Our target is a NusG-like N-terminal domain-containing protein from Acidobacteriota, possibly just one domain of it, with this sequence: MIAERSRDQWYALQVRSRWESSTATLLSGKGYQTLLPTFKAQKRWRGGPREVPAPLFPGYVFCQFDAHKRLPVLVTPGVLSVVGRGRIPVPVEDSEIDAIQRVIFSGLRAEPWPYLEVGQQVRIEDGVLSGLEGILTSFRGSRRIVVSVSLLCRSVALEIDRSGVCPIQSARSTLVGQLTIPQLLEPVLA

We start from a helical minibinder of 64 residues: SDNFEELLESEEYREFMRRLREEKENKSEDELVSMAMDFGDRHGVDDPEDANELMKKVLEAINQ

The predicted pose of the binder on its target:
Amino acid sequence: MIAERSRDQWYALQVRSRWESSTATLLSGKGYQTLLPTFKAQKRWRGGPREVPAPLFPGYVFCQFDAHKRLPVLVTPGVLSVVGRGRIPVPVEDSEIDAIQRVIFSGLRAEPWPYLEVGQQVRIEDGVLSGLEGILTSFRGSRRIVVSVSLLCRSVALEIDRSGVCPIQSARSTLVGQLTIPQLLEPVLA
Amino acid sequence: SDNFEELLESEEYREFMRRLREEKENKSEDELVSMAMDFGDRHGVDDPEDANELMKKVLEAINQ
Repeated sequence: MIAERSRDQWYALQVRSRWESSTATLLSGKGYQTLLPTFKAQKRWRGGPREVPAPLFPGYVFCQFDAHKRLPVLVTPGVLSVVGRGRIPVPVEDSEIDAIQRVIFSGLRAEPWPYLEVGQQVRIEDGVLSGLEGILTSFRGSRRIVVSVSLLCRSVALEIDRSGVCPIQSARSTLVGQLTIPQLLEPVLA
Repeated sequence: SDNFEELLESEEYREFMRRLREEKENKSEDELVSMAMDFGDRHGVDDPEDANELMKKVLEAINQ
């Protein structure tokens, strides 16, 4: 059965931990579009540290399907539930899926990050991440851009060296700073 | 991991794989995959790389 594009949306599936890749493979074998973002995590080994693939969102696989026809997804080994409110699936924002795909396609090192929804919103102006929007933050003296999947309260961060960033103007123009006490006290200084 | 390599050489793993091959004609692939996930969890397959390798071996055995 071929799902129609207008009814398919991206959902987050809660899956058995450690079995994310196997579960994504089974879903792909059933014909679903899947997204399992990974990063290279350092793992201790008797021969020294090694980098191995690990999920950016442990315990989750993203999958595109029609929620009204979700039974084959739900019965797939490893799938525990579709993330949502109660029994009603809630789709992941397409812009958030697109951001995660841009991060993965960039080839840059990304890592899981504590959920961050407050901060200076920016857009990347150049380079492989051009057009990516996220929250600019500092960590250990270097700049990072943070992107999130709000439904999961999960974030991912990437270090950005010297990429040009542009503040998102509409967010800044609504800050309270335009109604400061000096502006209220000295109208004649205009 | 070292623990996973020991598991692959264990009698428990050989017994599991024997049972899997016996049951592959009577169970669906989904059911057999569920058995493998349960086996891995019971025997402490802790990281995704080892879980993926276990599943690869299971799928190869099912399709022989």

The site we are looking at is rich in basic side chains, including the target's Arg16, Arg18, Lys30, Lys43 and Arg46. Among them lie the nonpolar surfaces of Trp19, Leu26 and Pro77. The binder faces this site mainly with its third and fourth helices and the loop between them.

Every structure and outcome we discuss comes from a prediction model, and none is measured. Each candidate makes one change to the best design so far, which we call the reference.

## Candidate 1: Ala51His

The binder's Ala51, in the fourth helix, rests against the target's Arg18 and Trp19. We try Ala51His, and predicted binding drops sharply.

The model can no longer place the binder with confidence, so we have no new contacts to read. Presumably a gap that fits a methyl group has no room for an imidazole ring.

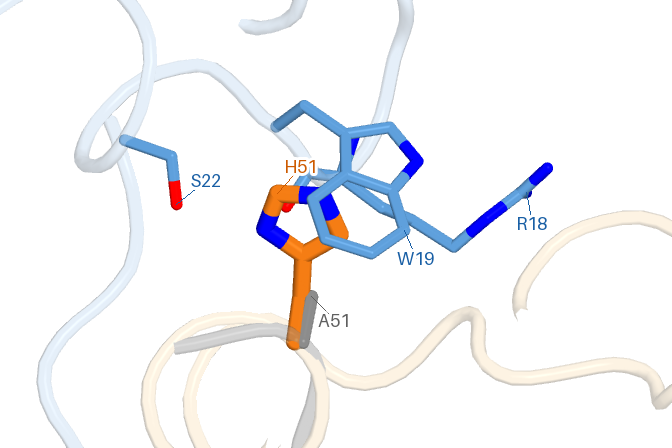
Ala51His, laid onto the reference pose, with the old side chain in gray, the new one in orange, and the target's Arg18, Trp19 and Ser22 in blue. Dashes in these pictures mark polar contacts in a single prediction; a bond that most other predictions lack is treated as absent in the text.

## Candidate 2: Asp41Ser

In the binder's third helix, Asp41 forms salt bridges with the target's Arg16 and Arg18 and a hydrogen bond with Trp19. With Asp41Ser, the complex is predicted to be looser than the reference.

Serine only grazes Arg16 and Trp19, and a backbone hydrogen bond between the binder's Met37 and Arg16 disappears too. A short, neutral side chain probably cannot replace a carboxylate that serves two arginines at once.

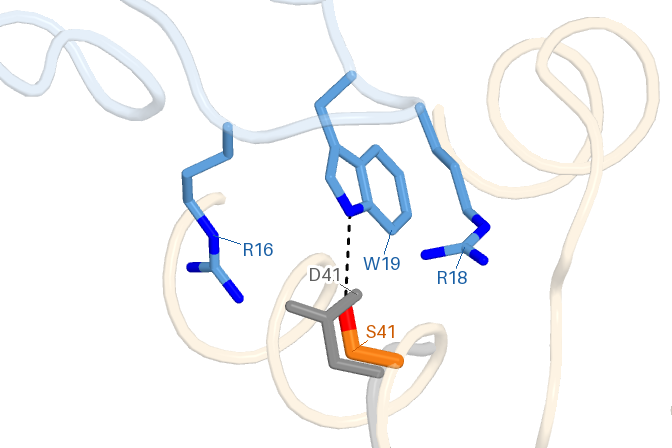
Asp41Ser beside the target's Arg16, Arg18 and Trp19.

## Candidate 3: Asp38Trp

One turn earlier, the binder's Asp38 also makes a salt bridge with the target's Arg16. Asp38Trp likely disfavors complex formation.

The tryptophan hardly reaches Arg16, and Met37 again loses its backbone hydrogen bond. An aromatic ring can stack on an arginine, but here we seem to give up a charge pair and get little back.

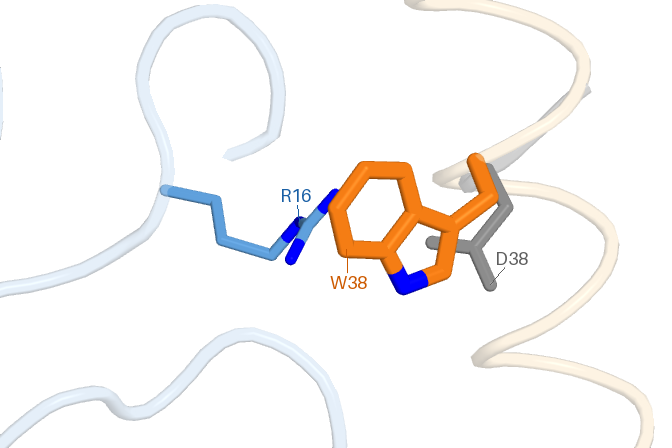
Asp38Trp beside the target's Arg16.

## Candidate 4: Asp30Trp

Near the start of the third helix, the binder's Asp30 pairs with the target's Lys30 and leans on Pro77. Asp30Trp is expected to make the binder much less potent than the reference.

Tryptophan keeps the Pro77 contact but loses the salt bridge. The Met37 hydrogen bond also goes, while the binder's Asn52 gains one to the target's Ser21. Losing the charge probably hurts, and the bulky ring may also shift how the helix sits.

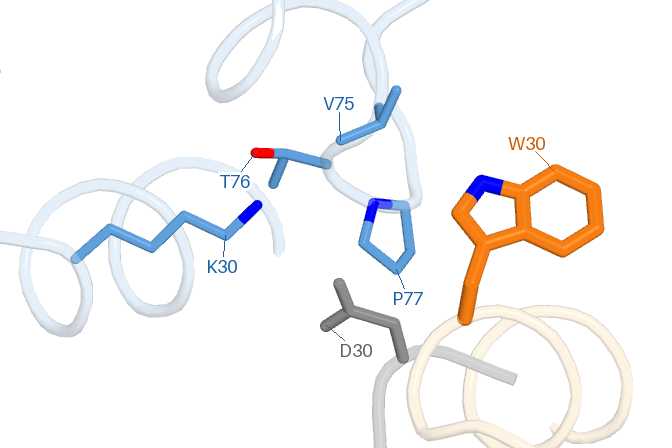
Asp30Trp with the target's Lys30, Val75, Thr76 and Pro77.

## Candidate 5: Asp30Pro

We stay with Asp30 and its contacts to the target's Lys30 and Pro77, and try Asp30Pro. Binding falls, according to the model.

Proline still meets Pro77, but the salt bridge and the Met37 hydrogen bond are gone. Since a compact residue also loses ground, bulk cannot be the whole story, and the missing charge is the likely common cause.

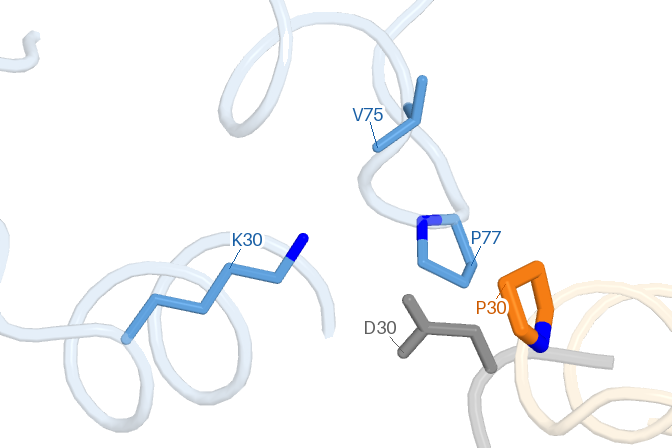
Asp30Pro with the target's Lys30, Val75 and Pro77.

## Candidate 6: Asp38Gln

Now we return to Asp38, the salt-bridge partner of the target's Arg16. The complex bearing Asp38Gln is likely less tight than the reference.

Glutamine makes only glancing contact with Arg16. Met37 loses its hydrogen bond, and a new one from the binder's Asn52 to the target's Ser21 does not make up the difference. Together with the tryptophan result, this suggests that Arg16 wants a negative charge here, and that polarity alone is not enough.

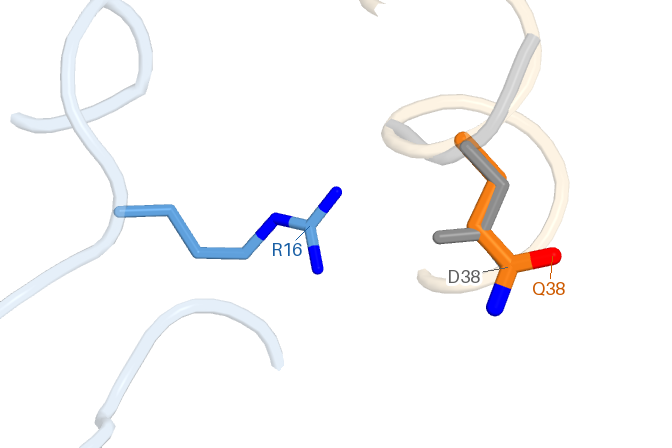
Asp38Gln beside the target's Arg16.

## Candidate 7: Ser34Phe

The binder's Ser34, in the third helix, just brushes the target's Pro77. Ser34Phe likely leaves complex formation about where it was.

The phenylalanine does settle against Pro77, as aromatic rings often do with proline. The contacts don't tell us why that brings no gain. We keep the serine.

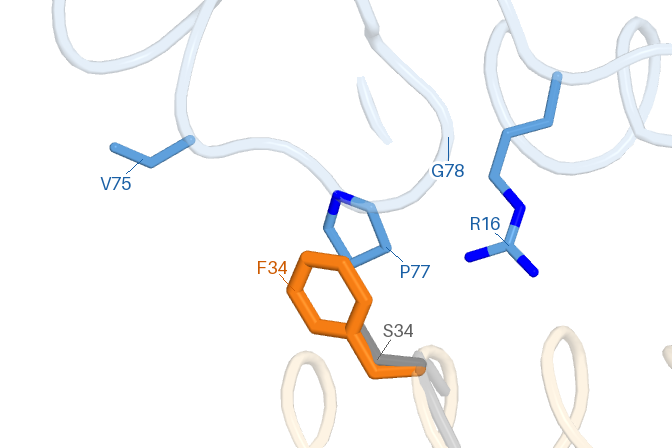
Ser34Phe with the target's Arg16, Val75, Pro77 and Gly78.

## Candidate 8: Pro48Gly

Pro48 sits at the start of the binder's fourth helix, in faint contact with the target's Arg18. Pro48Gly is predicted to make the binder more potent than the reference.

Glycine touches Arg18 just as lightly. The difference shows up in the preceding binder loop, where the backbone hydrogen bond to Arg18 moves from Val45 to Asp46. Removing the rigid proline may let this stretch settle more comfortably against the target. We carry Gly48 forward in a new reference.

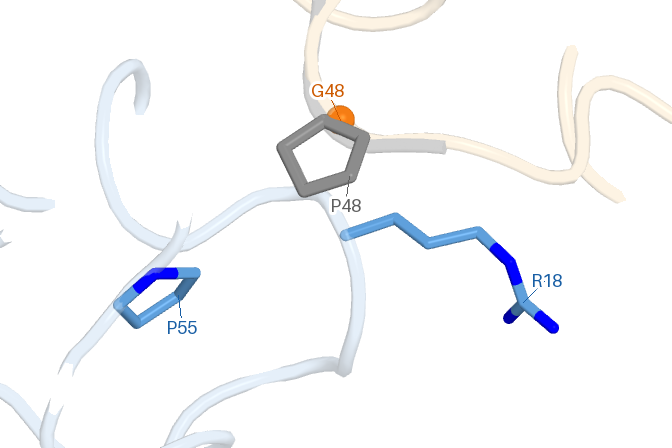
Pro48Gly with the target's Arg18 and Pro55.

## Candidate 9: Asp30Gln

In this reference, Asp30 still bridges to the target's Lys30 and contacts Pro77. We try Asp30Gln, and modelled binding weakens.

Glutamine keeps both partners, but its link to Lys30 is now a neutral hydrogen bond, and the Met37 hydrogen bond to Arg16 is lost. Reaching the lysine is apparently no substitute for matching its charge.

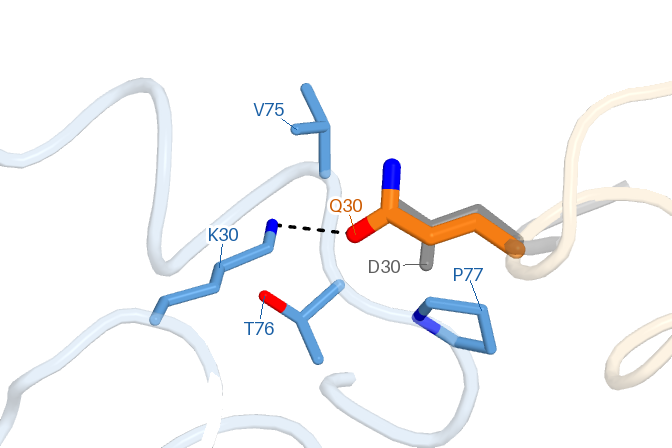
Asp30Gln with the target's Lys30, Val75, Thr76 and Pro77.

## Candidate 10: Gly48Val

The binder's Gly48 has only a passing contact with the target's Arg18. With Gly48Val, the complex is likely about as tight as the reference.

Valine lies more fully against Arg18, to no clear benefit. Since it does about as well as glycine, the earlier gain probably comes from removing proline rather than from glycine's special flexibility. Gly48 stays.

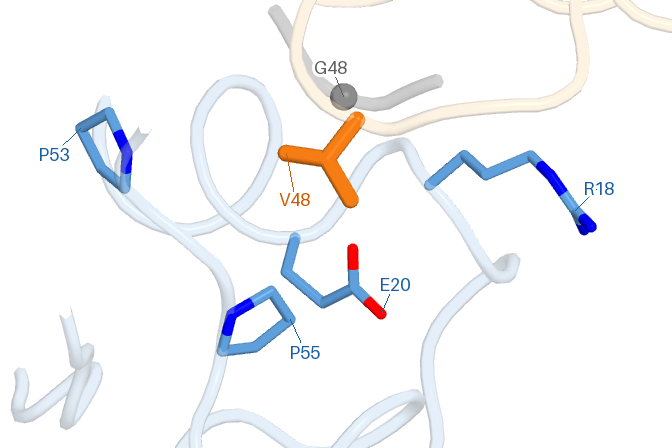
Gly48Val with the target's Arg18, Glu20, Pro53 and Pro55.

## Candidate 11: Met55Phe

Further along the fourth helix, the binder's Met55 lies against the target's Trp19. Met55Phe likely favors complex formation.

The ring trades that contact for Ser22, Thr25 and Leu26 on a target helix. Elsewhere, the binder's Asp41 regains a salt bridge to Arg18 that had lapsed in the reference, and the loop's backbone hydrogen bond returns from Asp46 to Val45. A flat, rigid side chain plausibly covers this helical face better than flexible methionine does. Phe55 joins Gly48 in the reference.

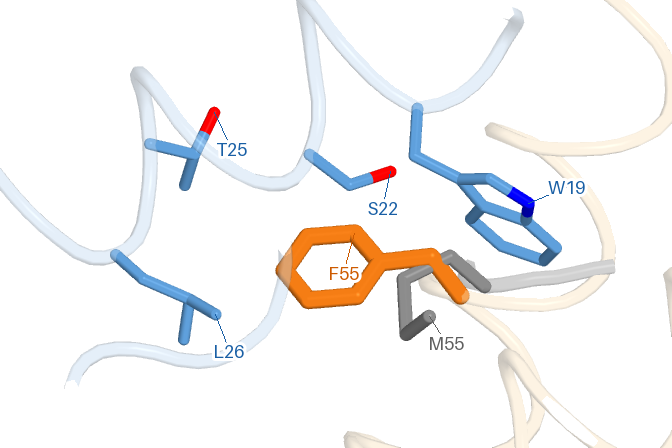
Met55Phe with the target's Trp19, Ser22, Thr25 and Leu26.

## Candidate 12: Ser34Gln

We come back to Ser34 and its light touch on the target's Pro77. Ser34Gln is expected to leave the binder about as potent as the reference.

Like phenylalanine, glutamine makes fuller contact with Pro77. Three quite different side chains fare alike here, so the position seems tolerant and contributes little. Serine remains.

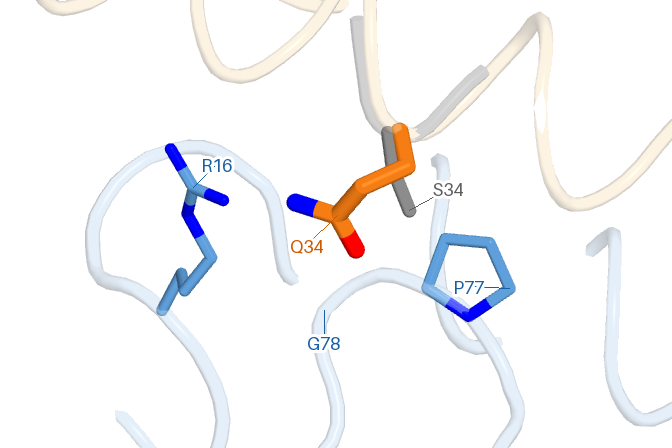
Ser34Gln with the target's Arg16, Pro77 and Gly78.

## Candidate 13: Asp41Met

The binder's Asp41 engages the target's Arg16, Arg18 and Trp19 through salt bridges and a hydrogen bond. We try Asp41Met, and computed binding falls steeply.

Methionine merely rests against Arg16. Met37 loses both its packing and its hydrogen bond with that arginine, and the binder's Asp2 leaves the target's Arg46, although the binder's Asp46 gains a backbone hydrogen bond to Arg18. As with serine, the missing carboxylate is the likely problem, and a longer, greasy chain may also crowd this polar cluster.

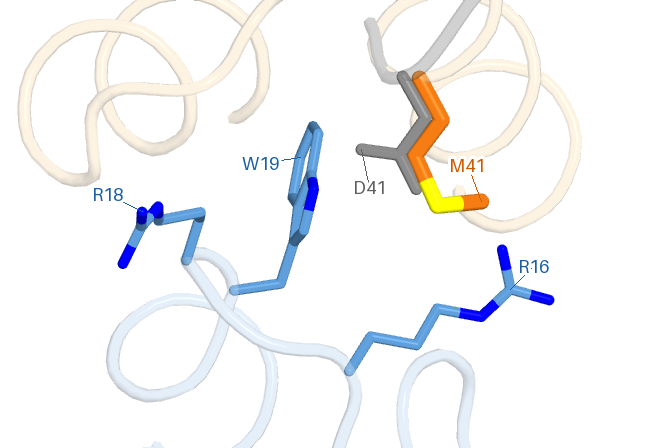
Asp41Met beside the target's Arg16, Arg18 and Trp19.

## Candidate 14: Val33Leu

Val33, in the binder's third helix, nestles against the target's Leu26 and Pro77. The complex with Val33Leu is predicted to be looser than the reference.

Leucine keeps both neighbors, and the one contact lost is far away, between the binder's Asp2 and the target's Arg46. The local contacts don't explain the result, though the extra carbon may nudge the binder out of a snug fit.

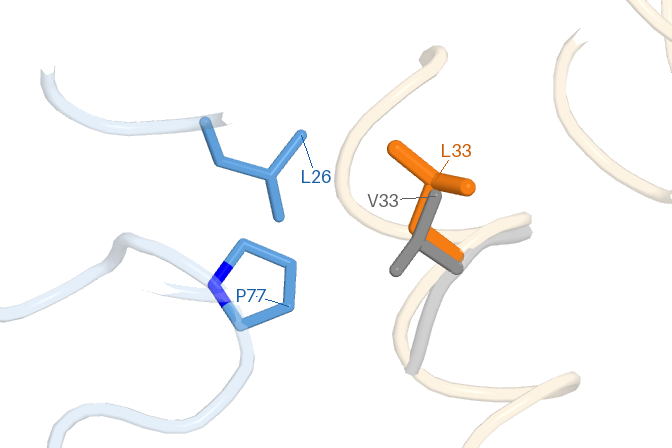
Val33Leu with the target's Leu26 and Pro77.

## Candidate 15: Asp30Ile

Here we again replace Asp30, which touches both Lys30 and Pro77 on the target. Asp30Ile likely works against complex formation.

Isoleucine holds on to Pro77 but has nothing to offer the lysine. The binder's Asn52 gains a hydrogen bond to the target's Ser22, while its Glu49 loses contact with the target's Val52. The lost salt bridge is once more the simplest explanation.

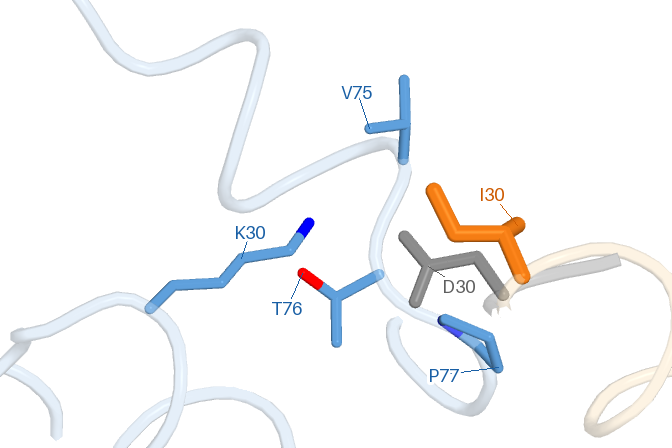
Asp30Ile with the target's Lys30, Val75, Thr76 and Pro77.

## Candidate 16: Met37Asn

In the middle of the third helix, the binder's Met37 touches the target's Arg16, Trp19, Pro77 and Gly78, and makes that backbone hydrogen bond to Arg16. Met37Asn is predicted to leave the binder far less potent than the reference.

The model finds no reliable arrangement for this complex. We can infer that short, polar asparagine fails to fill the largely nonpolar space that methionine occupies.

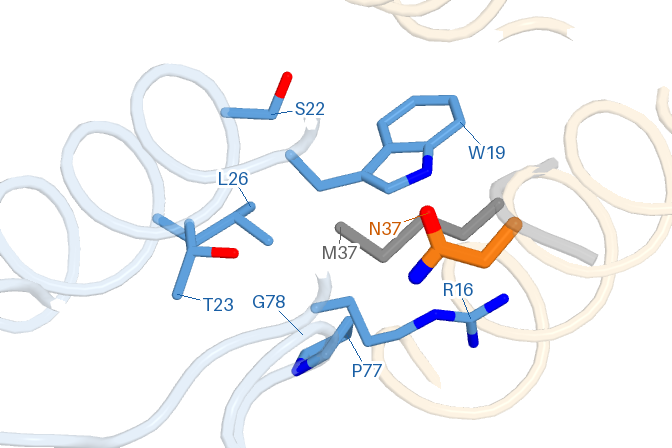
Met37Asn, laid onto the reference pose, with the target's Arg16, Trp19, Ser22, Thr23, Leu26, Pro77 and Gly78.

## Candidate 17: Asp30Phe

Asp30, with its salt bridge to the target's Lys30 and its contact with Pro77, now becomes phenylalanine. With Asp30Phe, binding declines in the model.

The ring spreads across the target's Val75, Thr76 and Pro77, and the binder's Asn52 picks up a hydrogen bond to Ser22. Even this broader contact apparently cannot repay the loss of the charge pair.

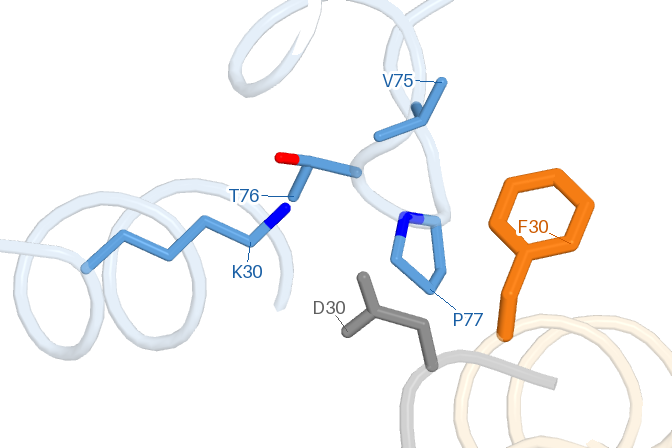
Asp30Phe with the target's Lys30, Val75, Thr76 and Pro77.

## What this target wants

Our best design is candidate 11, which carries Pro48Gly and Met55Phe. It is predicted to bind far better than the starting design, with a confidently modelled interface, and this is its sequence: SDNFEELLESEEYREFMRRLREEKENKSEDELVSMAMDFGDRHGVDDGEDANELFKKVLEAINQ

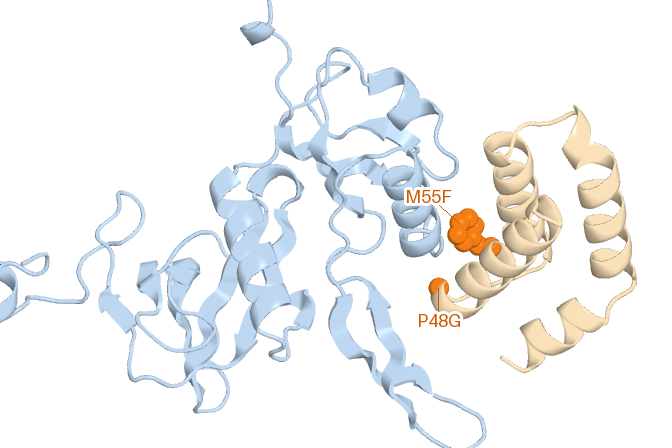
The whole final complex, with the target in pale blue, the binder in pale orange, and the changed positions, 48 and 55, as orange spheres.

The predictions favor acidic residues facing the target's basic ones: Asp30 for Lys30, Asp38 for Arg16, and Asp41 for both Arg16 and Arg18. Every neutral replacement we try at these positions lowers predicted binding, even when it adds packing or keeps a hydrogen bond. The binder's Asp2 and Asp47 also pair with the target's Arg46 and Lys43, though we have not tested them.

Between the charges, the predictions favor nonpolar side chains of the right size: Met37 among the target's Trp19, Pro77 and Gly78, compact Val33 against Leu26 and Pro77, small Ala51 beside Arg18 and Trp19, and aromatic Phe55 across Ser22, Thr25 and Leu26. Position 34 is forgiving, and position 48 does equally well with glycine or valine.

What they tell us to avoid is proline at 48, extra bulk at 33 or 51, a short polar residue at 37, and trading away the charge at 30, 38 or 41.